Antibody Fv variants against an HNH domain-containing protein

Target, an HNH domain-containing protein from Gammaproteobacteria: MTDDLRPPPEPEACELCGRSGPSLTKHHLIPKTRHNKPSIRKRFSRAERLTRILWVCRPCHDHIHRCFSEATLAARLNHREALLAEPEIQEFIQWIRQRPTGFKPKSPIRKRR

Starting Fv: VH: QVQLQESGPGLVKPSETLSLTCTVSGFPVGDSNWHWVRQAPGKGLEWLGVILPSGKTIYNTPFTSRLTISVDTSKNQFSLKLSSVTAADTAVYYCARATTTSILHWGQGTLVTVSS VL: EIVLTQSPDFQSVTPKEKVTITCRASQSLYFFLHWYQQKPDQSPKLLIKHAKTLESGIPSRFSGSGSGTDFTLTINSLEAEDAATYYCQQYYTILTTFGQGTKLEIK

In silico complex, binder last:
């Protein structure tokens, strides 16, 4: 018996950058638009697809999608460790951690594939 | 249910390569983060490295020149090779599966002794 | 490297007592810290994730607290089966590290 069917509870801080104070949104590590793809359904159960989330602040959430397509996210960046291994993510996190709570970037920091 | 089992020689000579295989059942090896962690007798846990679904590997700093982690999807296995071993590499070696944020599933561990 | 220092290294404990183990980090981890239990001759077992979230199936006598650099694992009413070595682990960086461990033995 596994309790993986319940989504992780909302934490007190962003699960990517660690800042507390900003409101958090759910980042589906396997984006919902990819859930019905045959390759995704073969790799991940319905429970995994629905519960594999990361609670992130809006700037982190926007930056993830700014950097990577949903196909790329589902295929190879579907864990926090995989996101952290990407230079674009590391650069943004180090930068946003220095900003005040509630800061919202106006322009893309950087765009990549 | 996910199960991990380490296998390989229990005795390795100094200067040779330590080679271990983790056989995974109940989960596709290509779909998770796979870790190696070791524990010298009477000592604490030491993280060695991880291989990601993309095939990217990340090694703990002291091991970057000696450690190779790889995946064999046809056998549903992943492996560790640690070159140029010394007595300091004597330990119980664990393979492990990470979830999104934590290491949840561990193998039973296998003792490898480095000795002449 | 992020160093995790646990305290104490070793403690003899009596059943039904409250036990507190600390983990201090060399830099802020925010809440990116896990606790593991390792019983003799067994593999580690995840107890607490994200500093204070109990893993499924772990008894409620275990709790975690703290953030930043100072973290605590508490066993509110020790049972004999809790004799084990306890490790904190940071996941703030991808180069994850473990504390040195705290061994609890029954008096």
């Amino acid at each position: 018996m596994t309790d993986d069917l319940r989504p992780p509870p909302e934490p007190e801080a962003c699960e990517l950058c660690g800042r507390s104070g900003p409101s958090l949104t759910k980042h589906h590590l396997i984006p919902k638009t990819r859930h019905n793809k045959p390759s995704i359904r073969k790799r991940f159960s319905r429970a995994e697809r629905l519960t594999r989330i990361l609670w992130v602040c809006r700037p982190c959430h926007d930056h993830i999608h700014r950097c990577f397509s949903e196909a790329t996210l589902a295929a190879r960046l579907n864990h926090r460790e995989a996101l952290l291994a990407e230079p674009e993510i590391q650069e943004f996190i180090q930068w946003i951690r220095q900003r005040p709570t509630g800061f919202k970037p106006k322009s893309p920091i950087r765009k990549r594939r | 249910q996910v199960q991990l089992q380490e296998s390989g020689p229990g005795l390795v000579k100094p200067s040779e390569t330590l080679s271990l295989t983790c056989t995974v059942s109940g989960f596709p090896v290509g779909d998770s983060n796979w870790h190696w962690v070791r524990q010298a007798p009477g000592k604490g846990l030491e993280w060695l490295g991880v291989i990601l679904p993309s095939g990217k590997t990340i090694y703990n700093t002291p091991f970057t020149s000696r450690l190779t982690i790889s995946v064999d999807t046809s056998k549903n296995q992943f492996s560790l090779k640690l070159s140029s071993v010394t007595a300091a590499d004597t330990a119980v070696y664990y393979c492990a599966r990470a979830t999104t944020t934590s290491i949840l599933h561990w193998g039973q561990g296998t003792l490898v002794t480095v000795s002449s | 490297e992020i160093v995790l220092t646990q305290s104490p290294d070793f403690q003899s404990v009596t059943p039904k007592e409250k036990v507190t183990i600390t983990c201090r980090a060399s830099q802020s981890l925010y809440f990116f810290l896990h606790w593991y239990q390792q019983k003799p001759d067994q593999s580690p077992k995840l107890l607490i994730k994200h500093a204070k979230t109990l893993e499924s199936g772990i008894p409620s006598r275990f709790s975690g607290s703290g953030s930043g650099t100072d973290f605590t694992l508490t066993i509110n009413s020790l049972e004999a089966e809790d004799a084990a070595t306890y490790y904190c682990q940071q996941y703030y960086t991808i180069l994850t590290t473990f504390g040195q461990g705290t061994k609890l033995e029954i008096k």

Numbering is sequential along each chain rather than by an antibody scheme. Binder residues are marked VH or VL, and all others belong to the target.

The site includes the target's P11–R19 loop, the stretch from H79 to A85, and the basic residues R43, R52 and R97. At the start, VL covers the loop and reaches R97, VH faces R43 and R52, and both chains meet around R80 and E81. All structures and outcomes here are computed predictions, and experiments might show otherwise.

Candidate 1. One would expect VH G30A/S54D to bind far more weakly than the starting design. Beforehand, VH G30 only grazes R43 and VH S54 has no lasting contact. The variant cannot be placed reliably on the target, so contacts do not explain the loss, and neither mutation can be singled out. The start remains the running best.

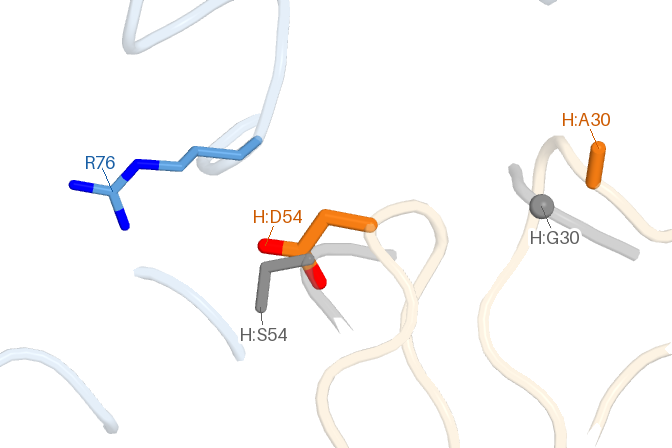
VH G30A/S54D near target R76, with old side chains in gray, new ones in orange and target residues in blue. Here and below, any dashes link polar atoms that lie close in one sampled model; only those that persist from model to model count as bonds in the text.

Candidate 2. VL Y92D produces far tighter predicted binding than the running best. The CDR-L3 tyrosine lies against R97 and hydrogen-bonds to it, whereas aspartate forms a salt bridge, probably a better match for the positive charge. Elsewhere, VH N33 gains a hydrogen bond to H79, as does the VH D31 backbone to R52. The mutation is carried forward.

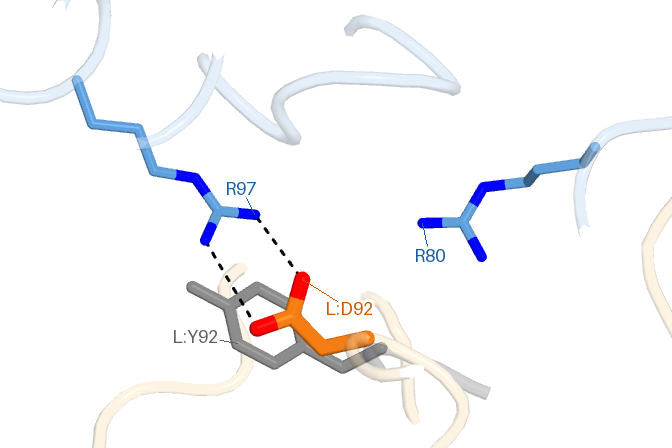
VL Y92D with target R80 and R97.

Candidate 3. Introducing VL Y30S decreases predicted affinity. Tyrosine in this CDR-L1 position spans G18 and R97, while serine touches only G18. The ring's reach appears useful, and tyrosine stays.

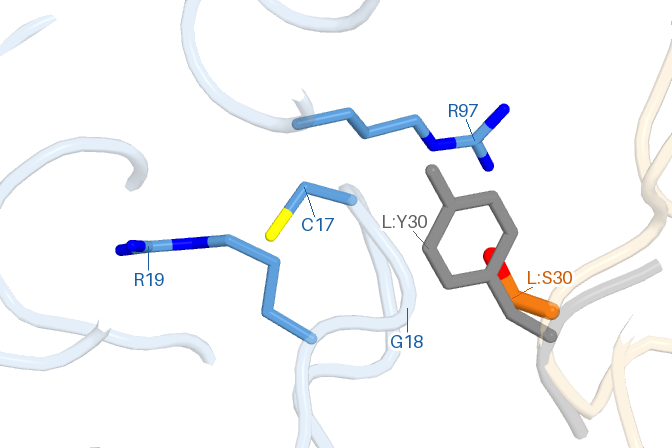
VL Y30S with target C17, G18, R19 and R97.

Candidate 4. VH D31A with VL Y30G is expected to bind more weakly than the running best. VH A31 still rests against R43 and F44 but loses the backbone hydrogen bond to R52, and VL G30 gives up both G18 and R97. Either loss could contribute. A new salt bridge from VH R97 to E48 apparently does not compensate, and neither mutation is kept.

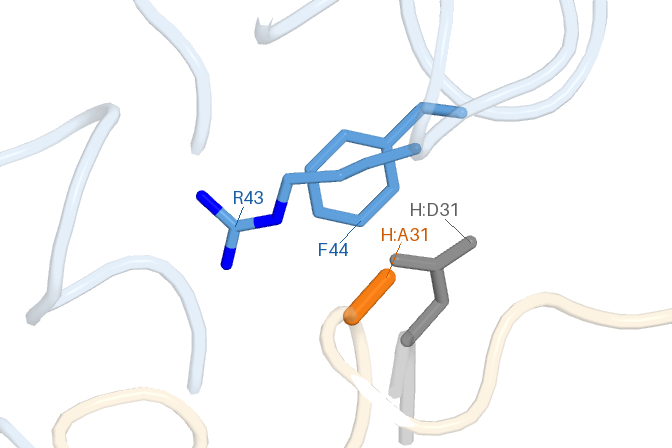
VH D31A with target R43 and F44.

Candidate 5. VL Y30V produces far looser modelled binding than the running best. With valine replacing the ring that touches G18 and R97, no dependable binding arrangement emerges. Size alone is an unlikely cause, since the serine and glycine variants still dock. Valine's branching next to the backbone may disturb the loop, and it is set aside.

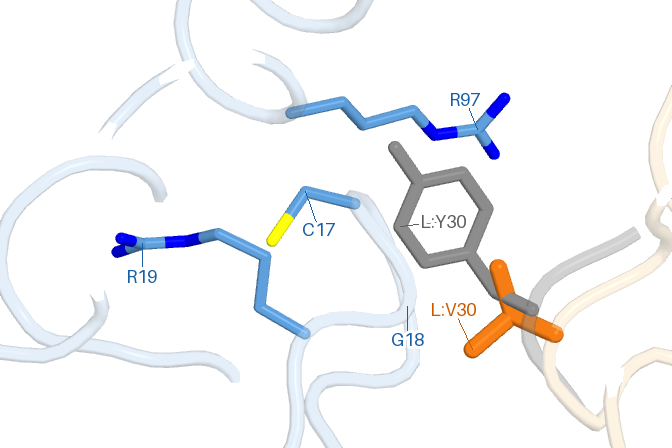
VL Y30V with target C17, G18, R19 and R97.

Candidate 6. Introducing VH N33V with VL Y30G leaves predicted affinity about the same. VH V33 stays against H79 but lacks asparagine's hydrogen bonds to H79 and E81, and VL G30 again has no stable contact. Meanwhile VH L52 reaches E81, and VH K56 hydrogen-bonds to the A85 backbone. The valine may offset the missing tyrosine, though it is not tested alone. The running best stands.

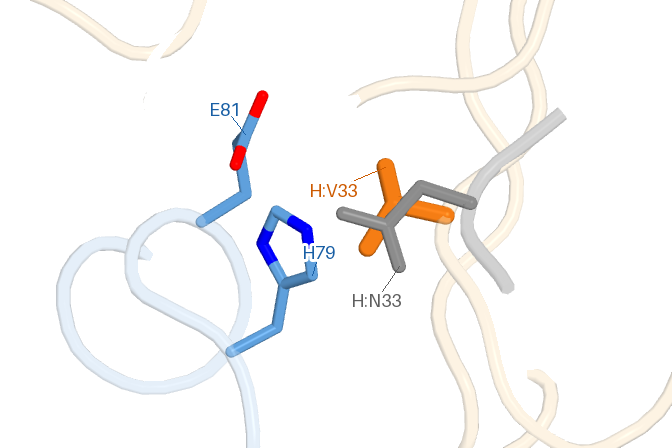
VH N33V with target H79 and E81.

Candidate 7. One would expect VH D31G/N33V to bind more tightly than the running best. VH G31 sheds aspartate's contacts with R43 and F44 but keeps the backbone hydrogen bond to R52, and VH V33 again touches H79 without the former hydrogen bonds. R43 now meets VH P28 and hydrogen-bonds to the VH G30 backbone, suggesting that CDR-H1 settles into a better fit. Both mutations are carried forward.

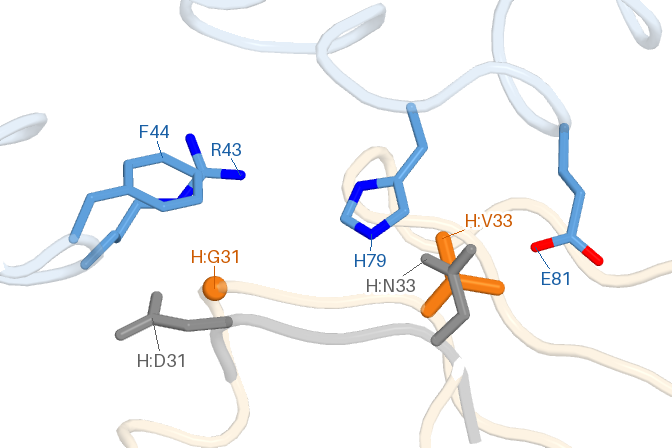
VH D31G/N33V with target R43, F44, H79 and E81.

Candidate 8. VH F27M with VL Y91M produces tighter computed binding than the running best. VH M27 loses phenylalanine's contact with E48. VL M91 keeps the backbone hydrogen bond to R80 and still lies against E81, without tyrosine's hydrogen bond to it. The contacts show only losses and do not explain the gain. The pair joins the running best.

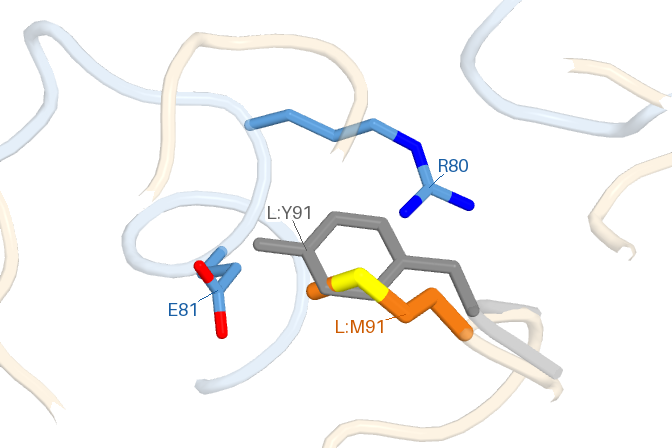
VL Y91M with target R80 and E81.

Candidate 9. Introducing VL Y30F/D92E leaves predicted affinity essentially unchanged. Phenylalanine covers G18 and R97 as tyrosine does, and glutamate preserves the salt bridge to R97. This suggests that the ring and the negative charge matter more than the hydroxyl or the acid's length. Neither is adopted.

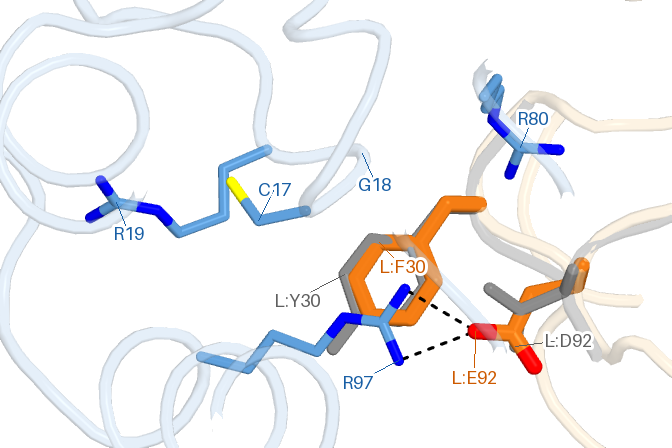
VL Y30F/D92E with target C17, G18, R19, R80 and R97.

Candidate 10. VH P53H with VL M91Y is expected to bind more weakly than the running best. VH H53 touches R43 in place of proline's partner, N78. VL Y91 recovers its hydrogen bond to E81, while VH V33 loses contact with that residue. The result fits a preference for methionine at VL 91, but losing the proline could equally be responsible. Both are dropped.

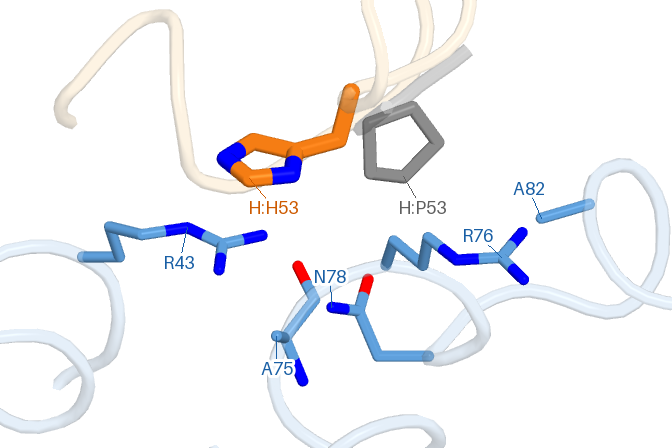
VH P53H with target R43, A75, R76, N78 and A82.

Candidate 11. VH P28E/V50A produces predicted binding roughly equivalent to the running best. Glutamate lies against R43 as proline does, forming no salt bridge despite its charge. Alanine gives up only valine's marginal contact with E81, and VH L52 parts from A82. The pair is not retained.

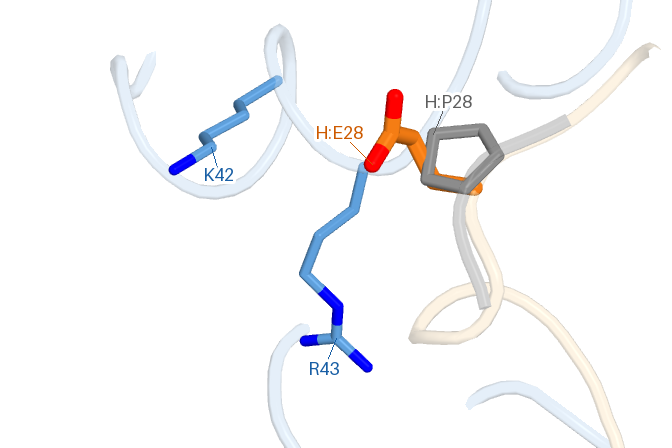
VH P28E with target K42 and R43.

Candidate 12. Introducing VH T99R leaves computed affinity about where it is. Arginine keeps this CDR-H3 position's backbone hydrogen bond to H79 and adds a salt bridge to D4. The cost of ordering a long side chain, or the lost contact between VH T100 and L29, may cancel the benefit. Threonine stays.

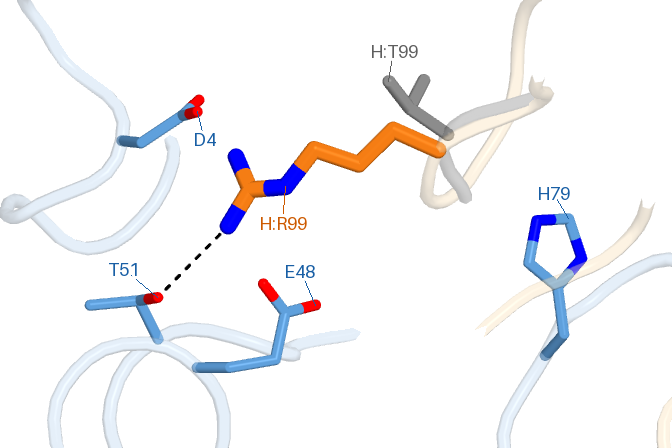
VH T99R with target D4, E48, T51 and H79.

Candidate 13. One would expect VH G31S/L52Y to bind far more weakly than the running best. Originally, the VH G31 backbone hydrogen-bonds to R52 and VH L52 sits against E81 and A82. The variant yields no trustworthy complex. Both replacements are larger, so crowding is plausible, but its source cannot be assigned. Neither is kept.

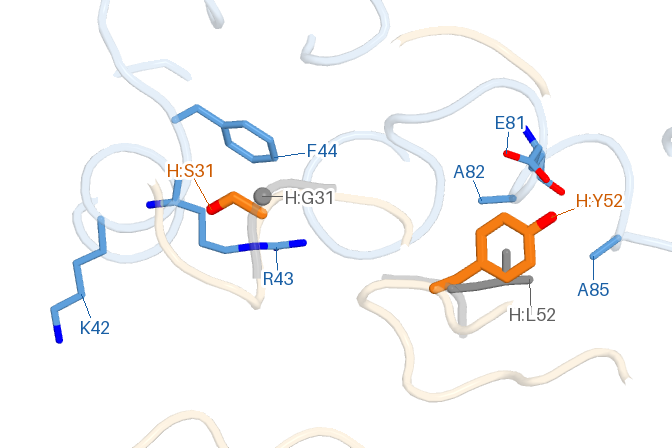
VH G31S/L52Y overlaid on the earlier design's pose, with target K42, R43, F44, E81, A82 and A85.

Candidate 14. VH G30R produces looser predicted binding than the running best. Glycine's backbone hydrogen bond to R43 gives way to contact between two positively charged side chains, and the neighbouring VH G31 loses its bond to R52. Repulsion and a shifted loop are likely causes. Glycine stays.

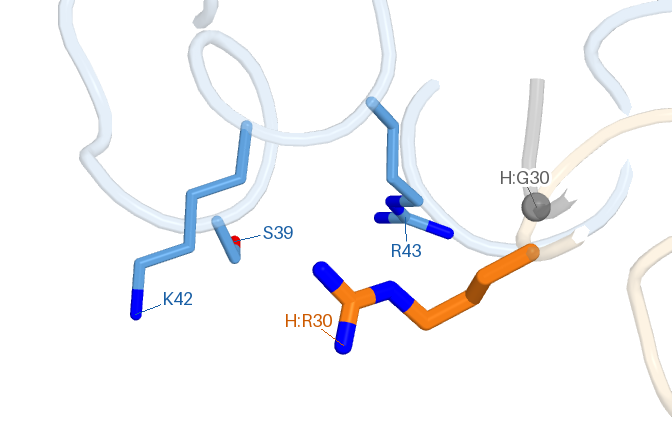
VH G30R with target S39, K42 and R43.

Candidate 15. Introducing VH A98S with VL I94P leaves modelled affinity much the same. VH S98 retains the backbone hydrogen bond to H79 and adds a hydrogen bond to E81, while VL P94 touches L84 instead of E81. The changes may each be neutral or may cancel, and neither is carried forward.

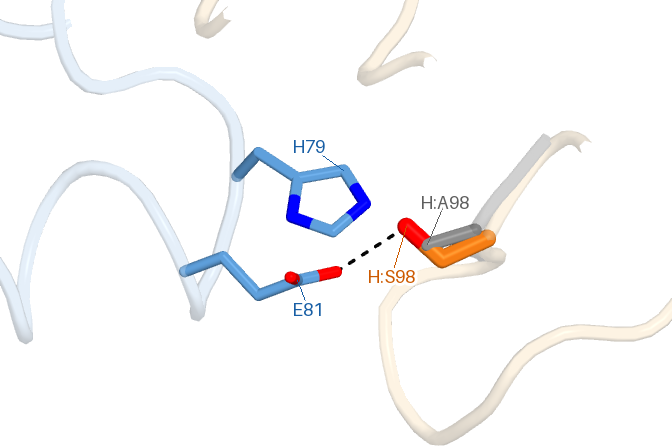
VH A98S with target H79 and E81.

The best design overall is candidate 8, which carries VH F27M/D31G/N33V and VL Y91M/Y92D and is predicted to bind far more tightly than the start.

Final Fv: VH: QVQLQESGPGLVKPSETLSLTCTVSGMPVGGSVWHWVRQAPGKGLEWLGVILPSGKTIYNTPFTSRLTISVDTSKNQFSLKLSSVTAADTAVYYCARATTTSILHWGQGTLVTVSS VL: EIVLTQSPDFQSVTPKEKVTITCRASQSLYFFLHWYQQKPDQSPKLLIKHAKTLESGIPSRFSGSGSGTDFTLTINSLEAEDAATYYCQQMDTILTTFGQGTKLEIK

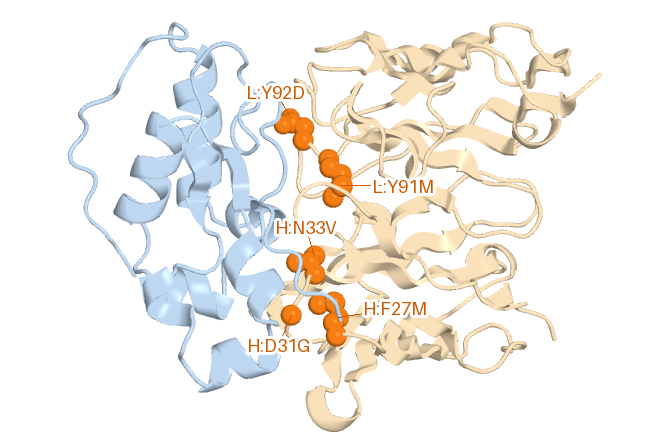
The whole final complex, with the target in pale blue, the binder in pale orange and side chains that differ from the start as orange spheres.

The predictions most clearly favor an acidic side chain at VL 92, paired with target R97, and an aromatic ring at VL 30 spanning G18 and R97. VL F31 and VL F32 cover the target loop around E15, though neither is varied. Around H79–A82, the favored design combines backbone hydrogen bonds from VH 98, VH 99 and VL 91 with nonpolar side chains at VH V33, VH L52, VH P53 and VL M91. Near R43 and R52, it uses glycines at VH 30 and VH 31 that bond through their backbones. Apart from VH G30, the preferences in these two regions rest on paired mutations and are less certain.

The predictions argue against serine and especially valine at VL 30, and against a positive charge at VH 30 beside R43. They also disfavor the enlarging pairs VH G30A/S54D and VH G31S/L52Y. Variants with extra polar contacts to D4 or E81 show no computed advantage, so an added bond is not in itself a reason to keep a mutation.